# Designing a nanobody against an Archaeoglobales phage protein

The target is a phage protein from Archaeoglobales, possibly a single domain of it: MSFEKILENKGTLVNLIQISKVDNQGYLEVQETVVQAKMIILPLKSEERQFWQEIGISKAEMKAYTDVDLKTGWQVEVDGKRYTIRAYENYGTYKKAILEAME

The starting nanobody, numbered sequentially like the target: QVQLVESGGGLVQAGGSLRLSCAASESISSINFMGWFRQAPGPEREFVATIKGNGDDTYYRNSVKGRFTISRDNAKNTVYLQMNNMKPEDTAVYYCAAIVLLDISRGTGKYYWGQGTQVTVSS

In silico complex, binder last:
Amino acid sequence: MSFEKILENKGTLVNLIQISKVDNQGYLEVQETVVQAKMIILPLKSEERQFWQEIGISKAEMKAYTDVDLKTGWQVEVDGKRYTIRAYENYGTYKKAILEAME
Amino acid sequence: QVQLVESGGGLVQAGGSLRLSCAASESISSINFMGWFRQAPGPEREFVATIKGNGDDTYYRNSVKGRFTISRDNAKNTVYLQMNNMKPEDTAVYYCAAIVLLDISRGTGKYYWGQGTQVTVSS
């Protein structure tokens, strides 16, 4: 089964908050663009969380699989909770990401 | 295989500053995270600060936020820890680490460690 079909069957619609910093007369301003994206979002297992905690990403809670573009520092909102993308890797047709809870 | 050499440790009075350096044998932009850890007598080695090898993301232990700053110079393949307003509790052997991710979705990585540099804060 292709990733596209798996994502269609198992994916959840989320808000992807694309964040950029724009120089405005010497001051950095944060701009957000919200797009909808489909992602498979799963909790990290205890062992998986411990690794991220050990390097200072102490609220890493979720992993995500998707086919959309990602950038570290962008956010994912699902079920009223916001997460920050702390790492991602590109595997050709899909990407894996690590999400840290904002609270 | 990444080799790391720390420098800059020593004795400092409380409230003083030190800057640690860590030179890497490979390009730090190809390493997922670089970091500083410390070990005082008794407790296990503890996280101090990390920085992404490619990017500007930094992470700090709560007790050092606002006092310590991790940074890097890619041209020199070097990571720095600027330690300000130091306290006796900061006394430890400080280790530089390079962290290479094996599988981010399973949280598996390989740590490469320097030999450590002693930092002593006298009151």

All structures and binding effects here are inferred by computation rather than observed.

## Candidate 1: L102D and Y111F

The starting nanobody is the template, the best design so far, and both replacements fall in its CDR3. L102 has no steady partner, while Y111 rests on target F51 and I55 and hydrogen-bonds to E54. The pair ranks far worse, and no reliable complex emerges. Either the added charge or the missing hydroxyl could be responsible.

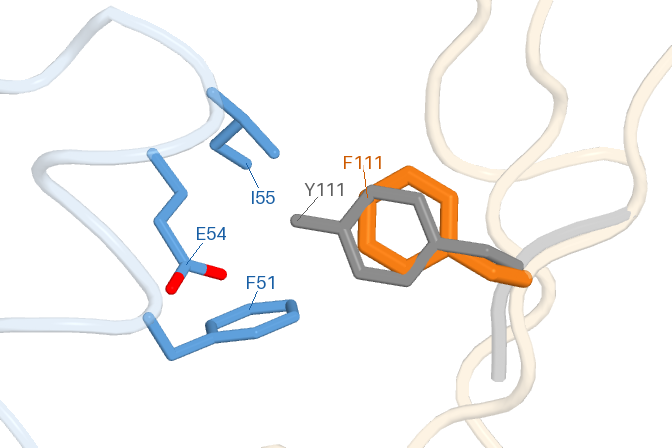
Y111F laid onto the template's pose near target F51, E54 and I55, with the old side chain gray, the new one orange and target residues blue. The close-ups each come from a single predicted structure, whose polar contacts are dashed; only those that persist from model to model count as bonds in the text.

## Candidate 2: R106T

R106, in CDR3, only grazes target E48. Threonine is computed to be strongly unfavorable, leaving the binding mode uncertain. Arginine may offer longer-range attraction to the glutamate, but so slight a contact hardly explains the loss.

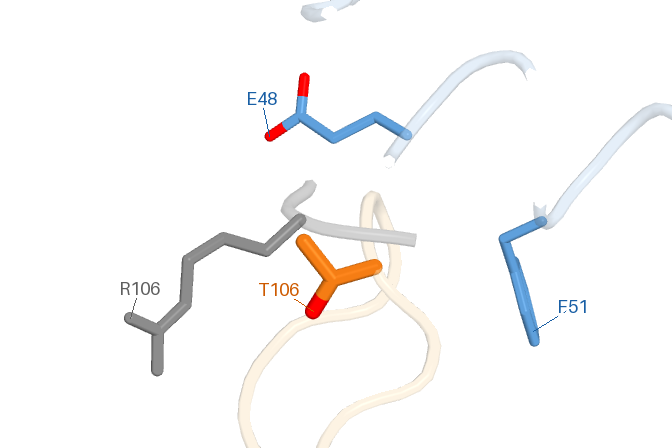
R106T with target E48 and F51.

## Candidate 3: I99F

CDR3's I99 lies against F51 and I55 on a target helix. With phenylalanine, the design scores far below the template. It has no dependable pose, perhaps because a rigid ring cannot fit where the branched chain sits.

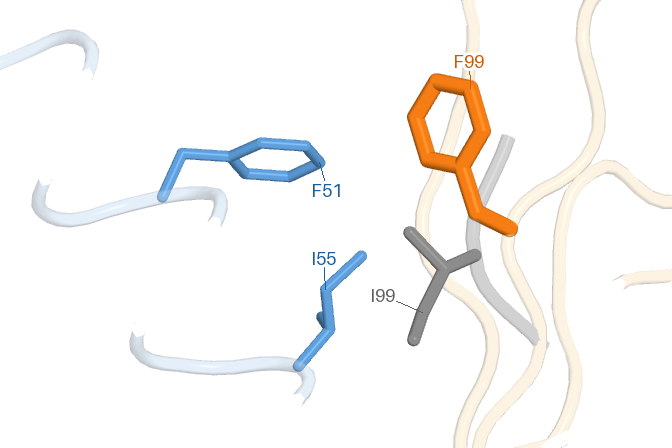
I99F laid onto the template's pose near target F51 and I55.

## Candidate 4: G107L

G107 of CDR3 brushes target E48, F51 and W52. Leucine is expected to hurt greatly, and the nanobody cannot be placed with confidence. The loop may need glycine's small size or backbone freedom.

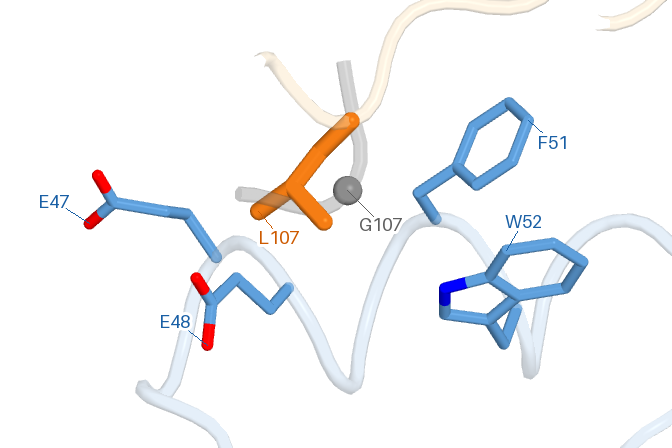
G107L with target E47, E48, F51 and W52.

## Candidate 5: I99Y

Tyrosine replaces the isoleucine that meets target F51 and I55. This candidate ranks far worse and lacks a credible pose. Both rings tried here fare alike, suggesting that bulk is the difficulty.

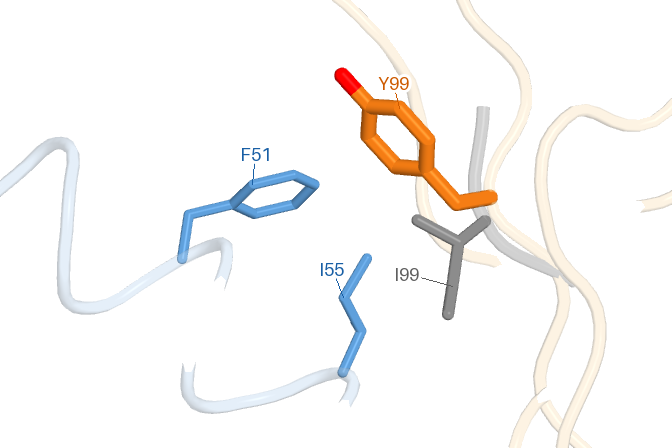
I99Y laid onto the template's pose near target F51 and I55.

## Candidate 6: F33Y and Y59N

F33 in CDR1 touches target W52, I55 and I57, while Y59 in CDR2 covers G56, I57 and R86. Together the replacements rank about level with the template, which stays. Both positions lose I57, and nanobody I104 loses W52. N59 keeps G56 and hydrogen-bonds to R86, which may offset the reduced packing.

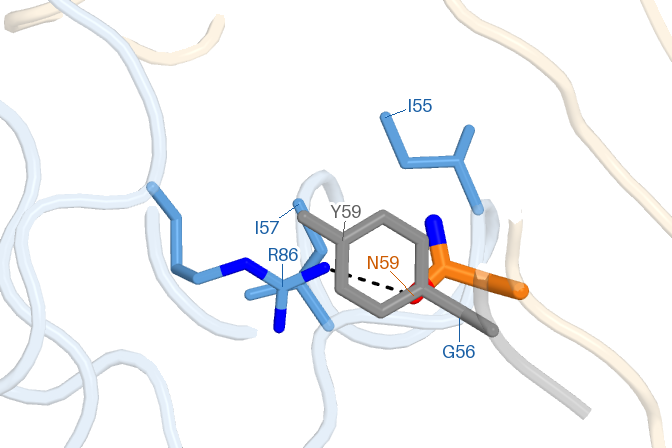
Y59N with target I55, G56, I57 and R86.

## Candidate 7: Y111I

Isoleucine takes the place of the tyrosine contacting target F51, E54 and I55. It is expected to reduce affinity sharply, and no trustworthy pose results. Hydrophobicity alone seems a poor substitute for tyrosine's flat ring and hydroxyl.

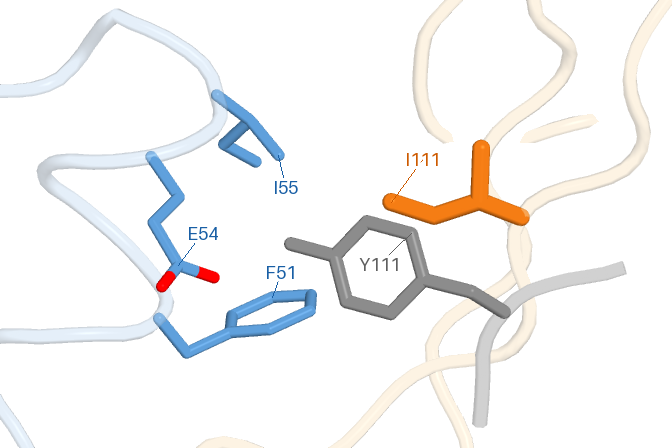
Y111I with target F51, E54 and I55.

## Candidate 8: S105P

CDR3's S105 hydrogen-bonds through its backbone to target K63, and both touches and hydrogen-bonds to K96. Proline scores far below the template, with the complex unresolved. It has neither a hydroxyl nor a backbone NH and restricts the loop, any of which could disrupt these bonds.

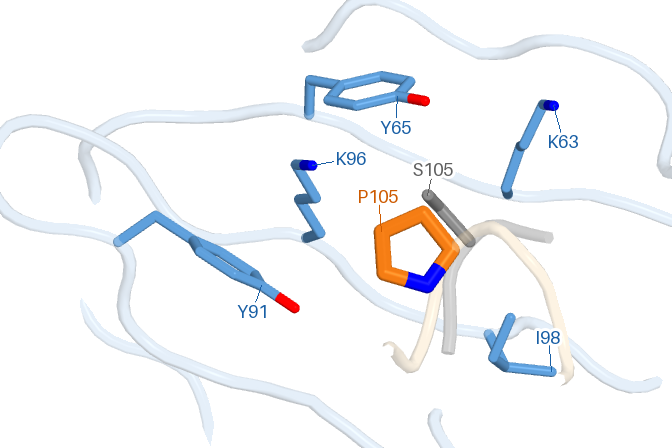
S105P with target K63, Y65, Y91, K96 and I98.

## Candidate 9: Y59F

This replacement removes the hydroxyl from the ring lying on target G56, I57 and R86. The computed effect is essentially neutral, and the template stays. Phenylalanine keeps the same partners, so the hydroxyl appears dispensable here.

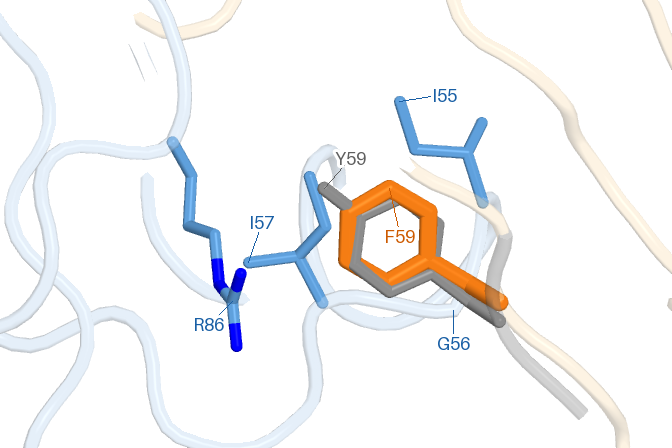
Y59F with target I55, G56, I57 and R86.

## Candidate 10: R106P and Y111N

Nanobody R106 skims target E48, and Y111 engages F51, E54 and I55. Replacing both is computed to be highly unfavorable and yields no convincing pose. Each position has already fared poorly when changed alone, so either could account for this.

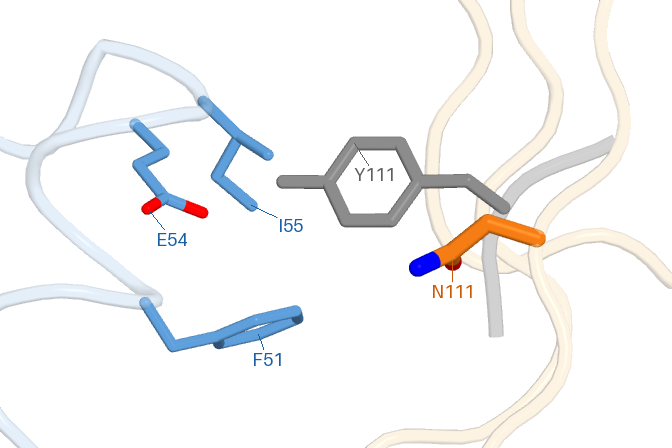
Y111N laid onto the template's pose near target F51, E54 and I55.

## Candidate 11: T50A

T50 in CDR2 touches target I55 and hydrogen-bonds to its backbone. Alanine ranks worse and holds no steady contact. The neighbors rearrange: nanobody K52 and Y59 bond to the backbones of target Y88 and R86, and nanobody D57 meets T72, but F33 and Y59 lose packing. Threonine probably anchors this region in a way the new contacts cannot replace.

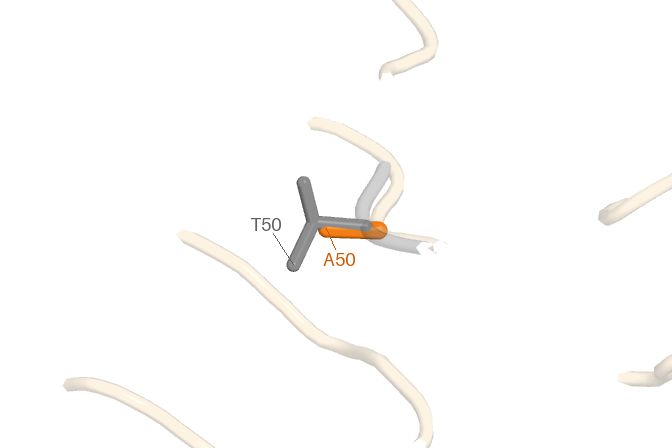
T50A, with the old nanobody laid onto the new pose and no target residue close enough to draw.

## Candidate 12: K52D

Nanobody K52, in CDR2, lightly touches target T72, R86 and A87. Reversing its charge is expected to enhance affinity, and this becomes the template. D52 itself only grazes T72, but nanobody D57 gains a salt bridge with target R86. Removing a positive charge near that arginine plausibly lets the neighboring pair form.

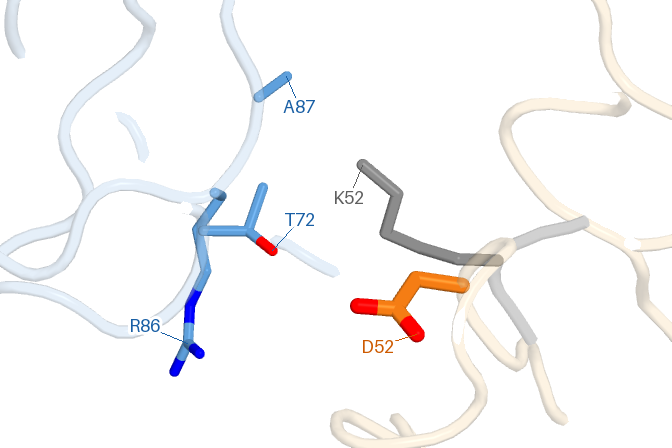
K52D with target T72, R86 and A87.

## Candidate 13: S105N

Asparagine replaces the serine that bonds to target K63 and K96. The design scores below the new template. N105 still touches K96 and gains a hydrogen bond to Y65, but loses the original bonds. As with proline, serine's particular geometry seems hard to reproduce.

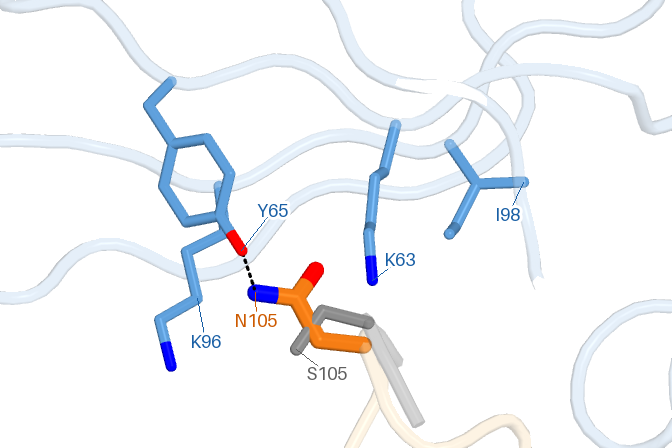
S105N with target K63, Y65, K96 and I98.

## Candidate 14: L101F and G109A

In CDR3, L101 sits against target F51 and W52, while G109 scarcely reaches F51. The combination is computed to be favorable and is carried forward.

F101 keeps leucine's partners and adds A87, and A109 settles against F51. Nanobody Y59 gains a hydrogen bond to target R86, and I104 a backbone bond to W52, although F33 leaves W52 and Y111 leaves I55. Fuller coverage of the target's aromatic patch may explain the gain, but neither replacement can be credited alone.

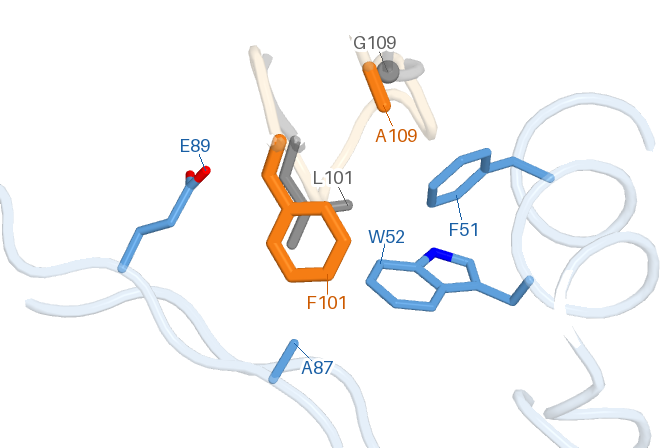
L101F and G109A with target F51, W52, A87 and E89.

## Candidate 15: D103G

D103 of CDR3 forms a salt bridge with target K96 but also lies near the like-charged E89. Glycine is expected to hurt substantially. It merely brushes E89, and the bridge disappears. Nanobody F33 and D52 gain contacts, while T50, Y59 and I104 lose some. The bridge, and perhaps the loop shape it supports, seems to outweigh any repulsion.

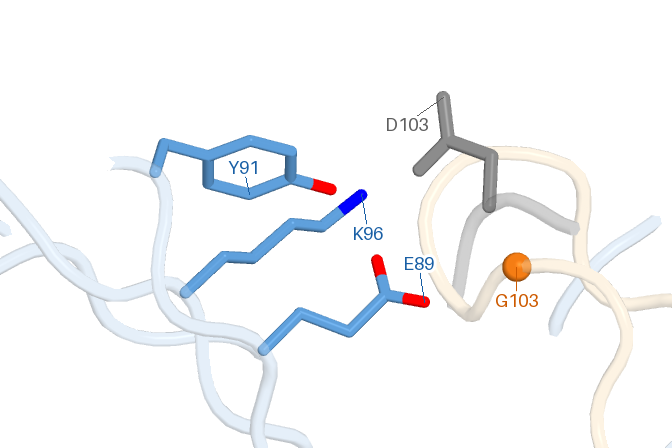
D103G with target E89, Y91 and K96.

## Candidate 16: F101W and Y111F

Nanobody F101 contacts target F51, W52 and A87, and Y111 now rests only on F51. The double replacement ranks far worse. Both new rings add I55, yet T50's packing against I55, I104's bond to W52 and S105's packing against K96 vanish. Tryptophan may crowd the site, though Y111F, also present in candidate 1, could contribute.

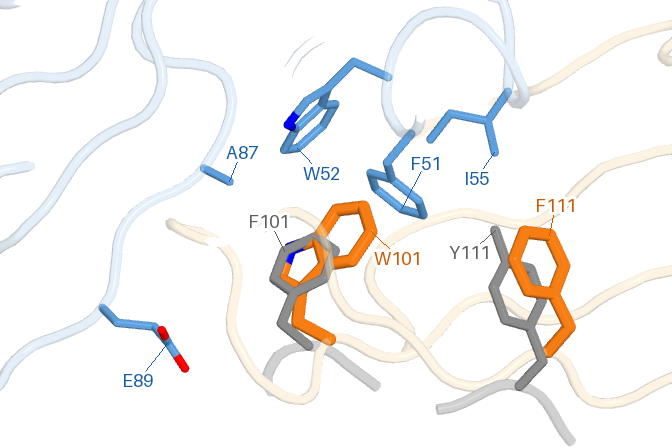
F101W and Y111F with target F51, W52, I55, A87 and E89.

## Candidate 17: I104H

CDR3's I104 nestles among target W52, A87, Y88, E89, K96, A97 and I98, with a backbone bond to W52. Histidine is expected to reduce affinity greatly, and its pose is unreliable. A flat, polar ring probably suits this pocket between helix and strands poorly.

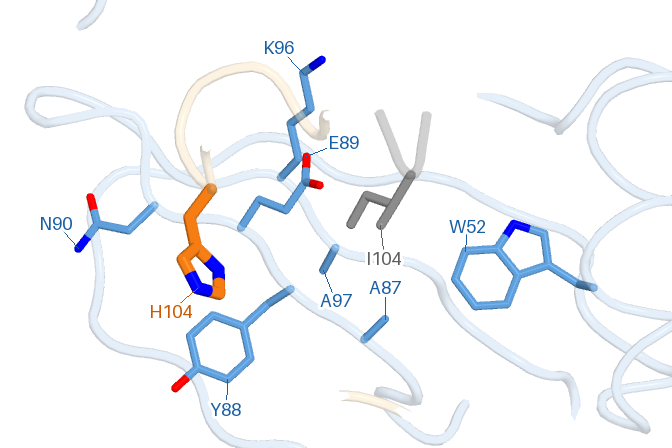
I104H laid onto the template's pose near target W52, A87, Y88, E89, N90, K96 and A97.

## Candidate 18: V100K

V100 in CDR3 makes no lasting contact with the target. Lysine scores above the template and is kept. It has no steady partner either, and nanobody Y59 loses its hydrogen bond to target R86, so the contacts do not explain the gain.

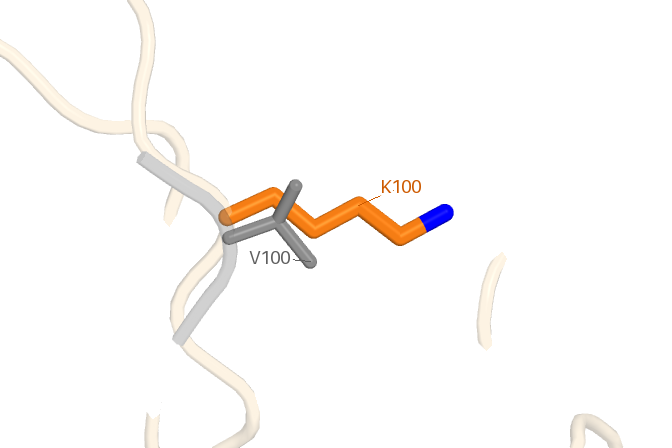
V100K, with no target residue close enough to draw.

## What this target wants

The best design carries K52D, V100K, L101F and G109A, ranks far better than the start and has a confidently predicted interface: QVQLVESGGGLVQAGGSLRLSCAASESISSINFMGWFRQAPGPEREFVATIDGNGDDTYYRNSVKGRFTISRDNAKNTVYLQMNNMKPEDTAVYYCAAIKFLDISRGTAKYYWGQGTQVTVSS

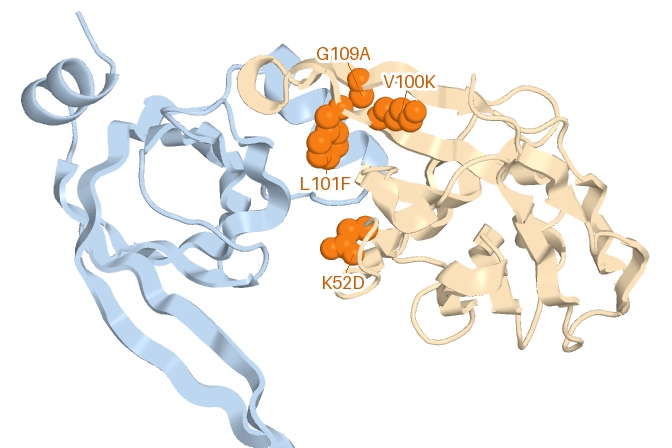
The final complex, with the target pale blue, the nanobody pale orange and changed side chains as orange spheres.

The predictions favor closely fitted nonpolar coverage of target F51, W52 and I55, supplied by nanobody I99, F101, A109 and Y111, with F33 and framework F47 extending it toward target G56 and I57. They also favor a branched aliphatic side chain at nanobody 104, filling the pocket between target W52 and the strands.

The preferred polar anchors are nanobody T50 for the backbone of target I55, D103 for K96, and S105 for K63 and K96. At nanobody 52, near target R86, aspartate is favored over lysine. Position 59 tolerates some variation, and lysine helps at 100 for unclear reasons.

The predictions argue against rings at nanobody 99, histidine at 104, bulk at 107, removing the polar anchors, or replacing R106 or Y111. Tryptophan at 101 is suspect, though untested alone, and comes from a candidate showing that added contacts need not mean a better fit.